# Mutations in a minibinder against an HTH hxlR-type domain-containing protein

The target is an HTH hxlR-type domain-containing protein.

Target sequence: MSAADSTPGSGEQQDGCRTREVLDIVGDKWSLLVVRHLSQGPRRFTELKRAIDGISQRMLTVTLRGLERDGILTRTVRNVMPPHVSYELTPMGRTLRQATAPLLEWSIEHLAHIDAARASYDARDRAPH

Starting binder sequence: PIDPSEDPDFLEFFAAFYDEFLKKDPEFKKIVEEPDKEGYDREMYVLYEYYLNYLKTGKLIIQ

All structures below, and all statements about how a mutation affects binding, come from computation rather than measurement.

## Step 1: Y40W

What happens to predicted binding with Y40W is that it goes up. In the binder's third helix, Tyr40 hydrogen-bonds to target Gln57 and rests against Arg58. Tryptophan gives up that bond but reaches both Arg58 and Thr61, suggesting that a broader ring covers this patch better. The mutation is kept.

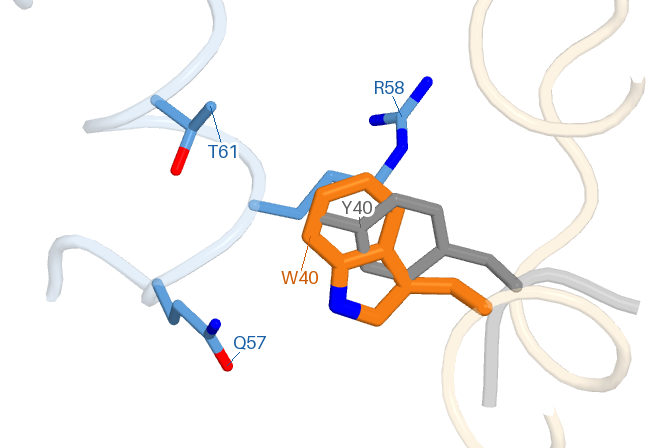
Y40W beside target Gln57, Arg58 and Thr61, with the old side chain gray, the new one orange and target residues blue. Here and below, any dashes link polar atoms that lie close in one sampled model; the discussion ignores those that don't recur across predictions.

## Step 2: Y18K and Y54L

The binder is altered by Y18K and Y54L, and its modelled grip is greatly loosened. Binder Tyr18, in the first helix, lies against target Thr61 and Arg65, while binder Tyr54, in the third, covers target Met81 and Pro83. The variant has no reliable placement and is discarded. Lysine may repel Arg65 and leucine may cover less surface, but these effects cannot be separated.

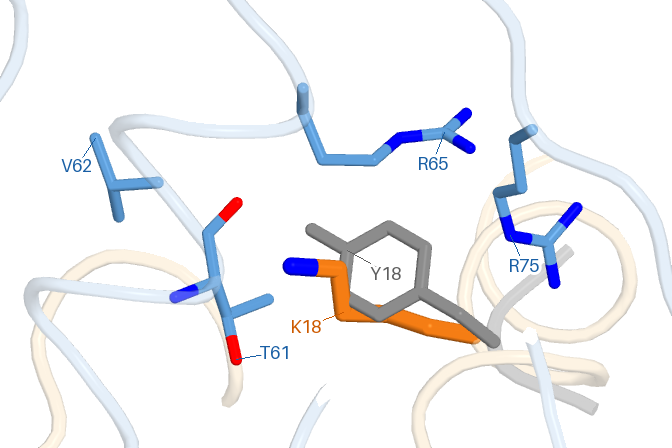
Y18K superimposed on the earlier pose, near target Thr61, Arg65 and Arg75.

## Step 3: Y18F and P35N

When it comes to Y18F with P35N, predicted binding gets much worse. The first removes the hydroxyl of binder Tyr18, and the second replaces a loop proline that grazes target Arg58. No dependable bound structure emerges to show which is responsible, and the pair is dropped.

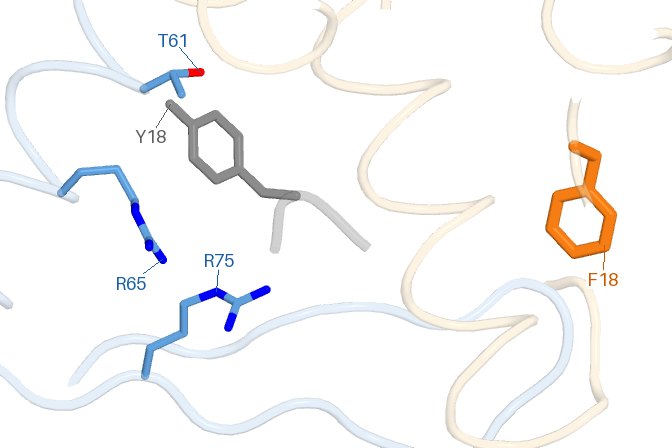
Y18F overlaid on the earlier pose, near target Thr61, Arg65 and Arg75.

## Step 4: L11Y

L11Y on the binder brings computed binding down relative to the best design so far. Tyrosine meets the same target residues as this first-helix leucine: Phe45, Thr46, Lys49 and Gln57. Elsewhere, binder Pro8 gains contact with target Thr46, but binder Phe17 and Trp40 lose target Pro83 and Thr61, respectively. The bulkier ring may shift how the binder sits, and leucine is retained.

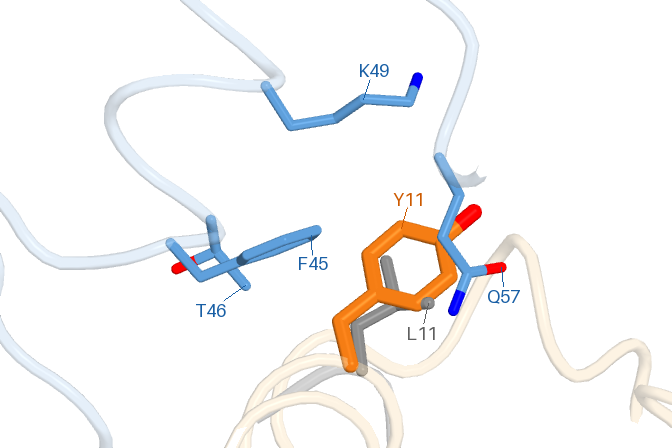
L11Y with target Phe45, Thr46, Lys49 and Gln57.

## Step 5: E12F and A16Y

With E12F and A16Y, both in the first helix, predicted binding goes sharply down. Binder Glu12 forms a salt bridge with target Arg44 and hydrogen-bonds to Thr46 and the backbone of Thr46 and Val85. Binder Ala16 fits against target Val77 and Pro83, its backbone bonding to Arg75. Phenylalanine cannot supply the glutamate's polar bonds, and tyrosine may crowd the alanine's site. The variant cannot be placed with confidence and is set aside.

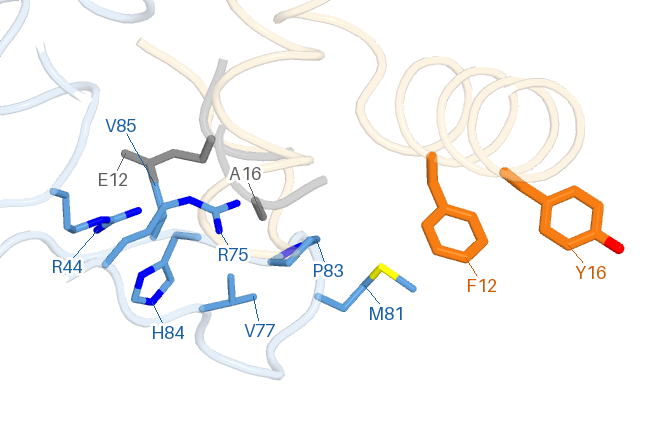
E12F and A16Y on the earlier pose, with target Arg44, Arg75, Val77, Pro83 and Val85.

## Step 6: E12Q and P35V

The binder is changed by E12Q and P35V, and its expected hold becomes far weaker, with no trustworthy binding mode. Glutamine keeps the shape of binder Glu12 but lacks the charge that pairs with target Arg44. That loss is a plausible cause, although the loop valine may contribute. Neither mutation is kept.

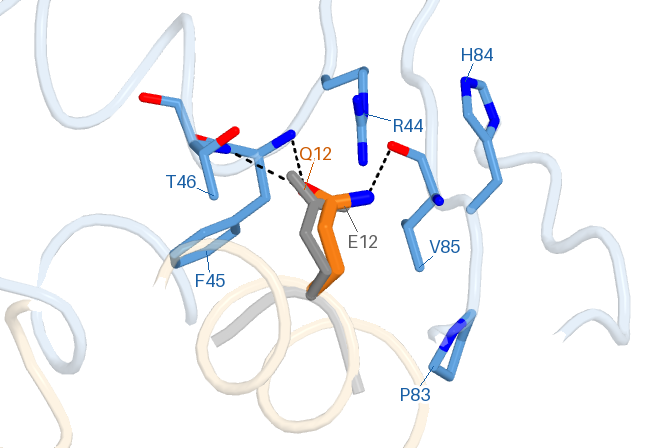
E12Q with target Arg44, Thr46 and Val85.

## Step 7: E12Y

As for E12Y alone, modelled binding gets much worse, and the binder's position becomes uncertain. This isolates binder Glu12, which stays. A large neutral ring probably cannot replace a carboxylate that engages both target Arg44 and the nearby backbone.

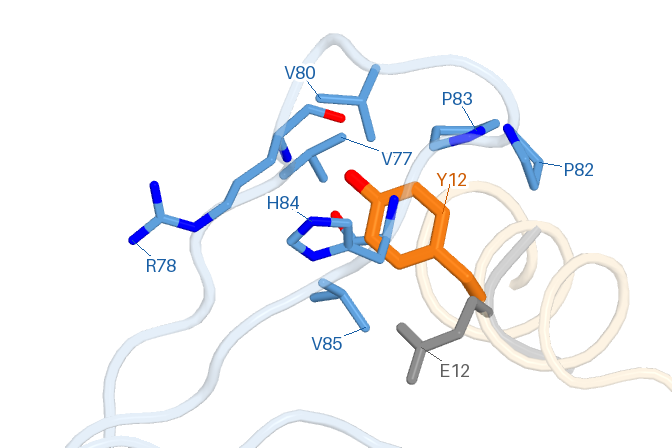
E12Y superimposed on the earlier pose, near target Pro82, Pro83, His84 and Val85.

## Step 8: S5M, A15Q and Y18F

S5M, A15Q and Y18F move predicted binding up against the best design so far. In the binder's opening loop, Met5 settles against target Gln57, which serine only brushed. In the first helix, binder Gln15 keeps alanine's contacts with target Phe45, Val85 and Arg75 and adds hydrogen bonds to Thr61 and Tyr87. Binder Phe18 still meets target Thr61 and Arg65, so that packing appears not to need the hydroxyl.

Elsewhere, binder Trp40 gains a hydrogen bond to target Gln57, binder Leu11 leaves target Lys49, and binder Ala16 loses its bond to target Arg75. The new contacts may outweigh these losses, though no single mutation can be credited. All three are carried forward.

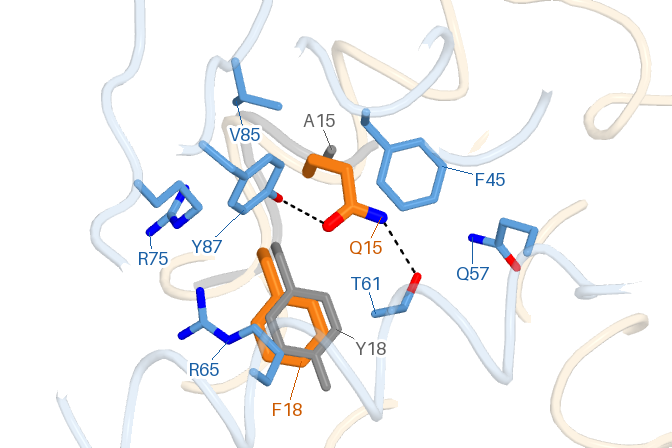
A15Q and Y18F with target Phe45, Thr61, Arg65, Val85 and Tyr87.

## Step 9: D19Q

What D19Q does to computed binding is send it far down. Binder Asp19, in the first helix, forms salt bridges with target Arg65 and Arg75. A neutral amide cannot make these, which likely explains why no convincing complex is found. Aspartate remains.

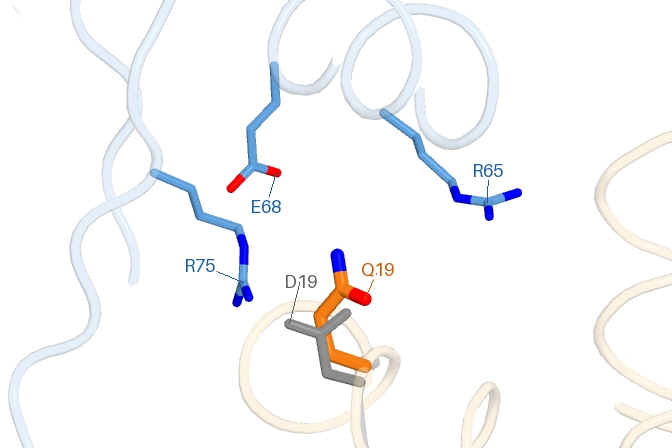
D19Q with target Arg65, Glu68 and Arg75.

## Step 10: E12I, Q15N and F18W

The binder receives E12I, Q15N and F18W, and its predicted grip slackens severely. Isoleucine removes the charge facing target Arg44, asparagine may fall short of target Thr61 and Tyr87, and tryptophan adds bulk near target Arg65. Losing binder Glu12 could suffice, but the bound arrangement is unresolved and the causes are entangled. The set is rejected.

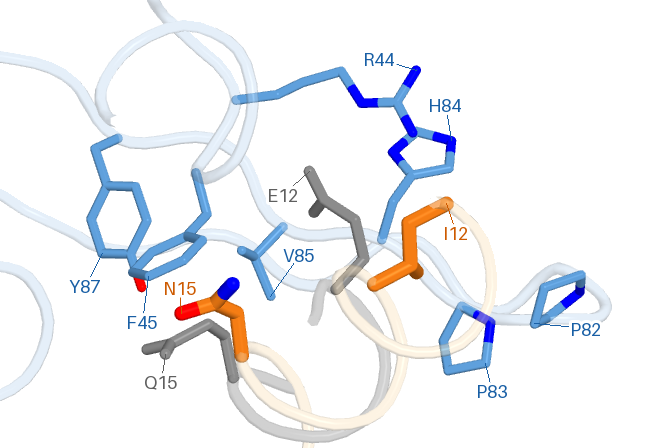
Q15N and E12I overlaid on the earlier pose, with target Arg44, Phe45, Val85 and Tyr87.

## Step 11: F13I

When it comes to F13I, expected binding gets far worse, leaving no credible placement. Binder Phe13, in the first helix, leans on target Pro83. Aromatic rings pair well with proline, whereas the smaller, β-branched isoleucine may lose that fit or unsettle the helix. Phenylalanine is retained.

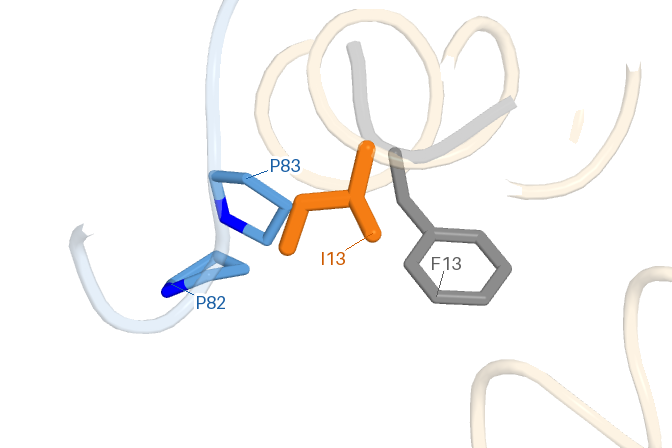
F13I on the earlier pose, beside target Pro82 and Pro83.

## Step 12: F14W, Q15L and D19E

F14W, Q15L and D19E put modelled binding far below that of the best design so far. Tryptophan enlarges a first-helix ring lying against target Gln57 and Thr61, leucine cannot make the side-chain hydrogen bonds of binder Gln15, and glutamate lengthens the acid facing target Arg65 and Arg75. Any of these could spoil the fit, and the complex is too uncertain to tell which. None is adopted.

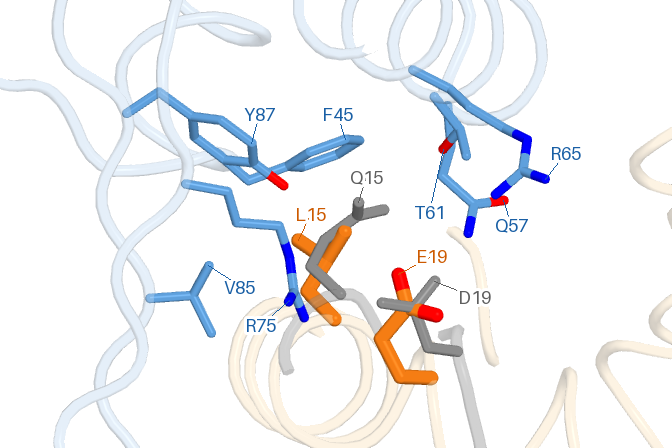
Q15L and D19E with target Thr61, Arg65, Arg75 and Tyr87.

## Step 13: P8D and P35D

With P8D and P35D, predicted binding goes up. Both prolines only skim the target. Binder Asp8, in the first helix, now sits against target Thr46 and forms a salt bridge with Arg50, while binder Asp35, in a loop, pairs with target Arg58. Binder Lys37 and Leu55 also gain contact with target Arg58 and Pro82, respectively. Charge complementarity probably helps, though each aspartate's share is unknown. Both are kept.

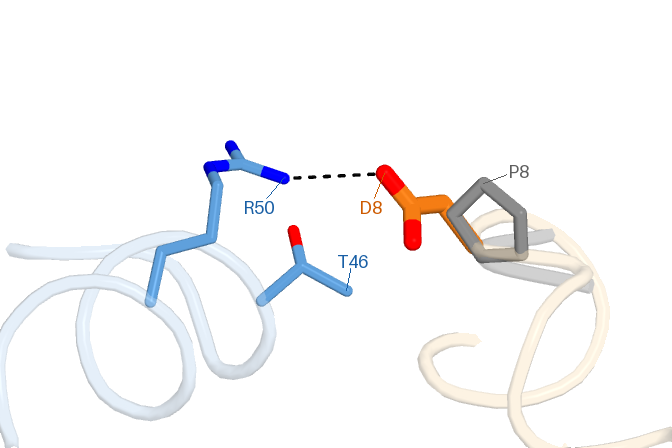
P8D with target Thr46 and Arg50.

## Step 14: R42A

The binder is altered by R42A, and its computed grip stays about as it was. Neither residue at this third-helix position makes lasting contact with the target, which fits the result. The mutation is not kept.

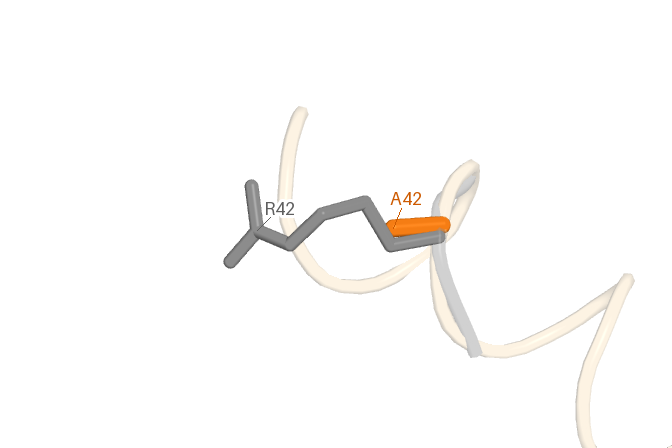
R42A, with no target residue close enough to draw.

## Step 15: E12R

In the case of E12R, predicted binding gets much worse. Arginine loses the glutamate's salt bridge and hydrogen bonds and only grazes target Pro82 and Val85, plausibly because target Arg44 repels it. Binder Leu11 gains contact with target Gln57, but binder Tyr54 and Leu55 lose target Pro83 and Pro82. Glutamate stays.

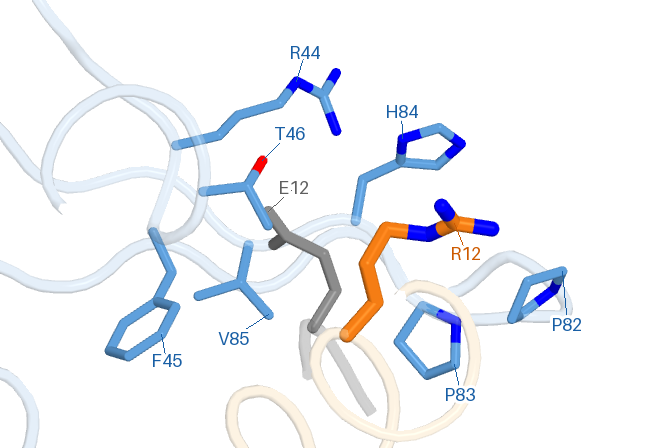
E12R with target Arg44, Thr46, Pro82 and Val85.

## Step 16: K24E and E43H

K24E and E43H leave modelled binding roughly level with the best design so far. These positions, in the binder's first and third helices, have no persistent target partner before or after, suggesting that charge changes matter little away from the interface. Neither is carried forward.

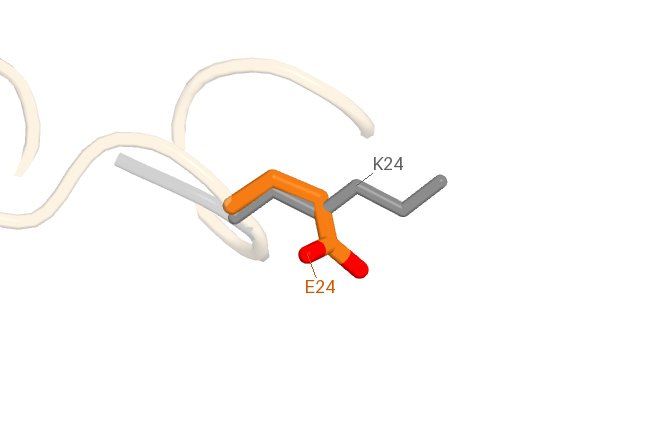
K24E, with no target residue near enough to show.

## Step 17: Y45Q

What happens to predicted binding with Y45Q is that it essentially stays put. Neither binder Tyr45, in the third helix, nor its replacement consistently touches the target. Tyrosine is left in place.

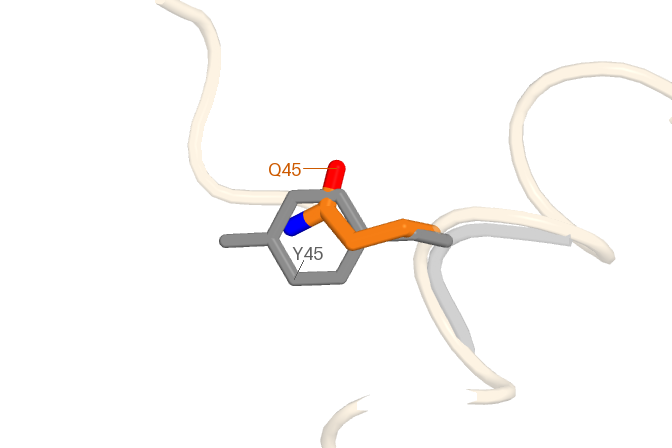
Y45Q, with no target residue within drawing range.

## The final design

The best design overall comes from step 13. It carries S5M, P8D, A15Q, Y18F, P35D and Y40W, has a confidently modelled interface, and is predicted to bind far better than the starting design.

Final binder sequence: PIDPMEDDDFLEFFQAFFDEFLKKDPEFKKIVEEDDKEGWDREMYVLYEYYLNYLKTGKLIIQ

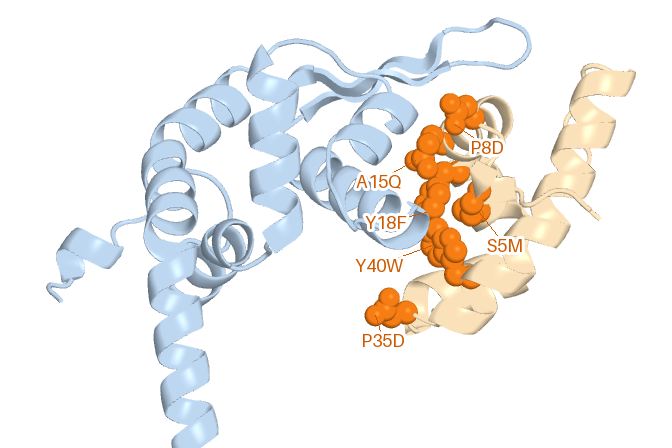
The final complex, with the target pale blue, the binder pale orange and side chains that differ from the start as orange spheres.

## What the target wants from a binder

The predictions favor acidic side chains facing the target's arginines. The clearest cases are binder Glu12, at target Arg44 and the neighboring backbone, and binder Asp19, at target Arg65 and Arg75. Binder Asp8 and Asp35, tested together, extend the pattern to target Arg50 and Arg58.

Around these charges, the models favor close packing: binder Leu11 on target Phe45 and Thr46, and binder Met5, Phe14, Phe18 and Trp40 along the target helix from Gln57 to Arg65. Binder Gln15 offers an amide long enough to reach target Thr61 and Tyr87. Aromatic binder residues, including Phe13, Phe17, Tyr51 and Tyr54, appear to suit the target's Met81–Pro83 loop.

The predictions argue against replacing binder Glu12, neutralizing Asp19, enlarging Leu11 to tyrosine or exchanging Phe13 for isoleucine. The mutations tried away from the interface, at binder positions 24, 42, 43 and 45, bring no clear computed benefit.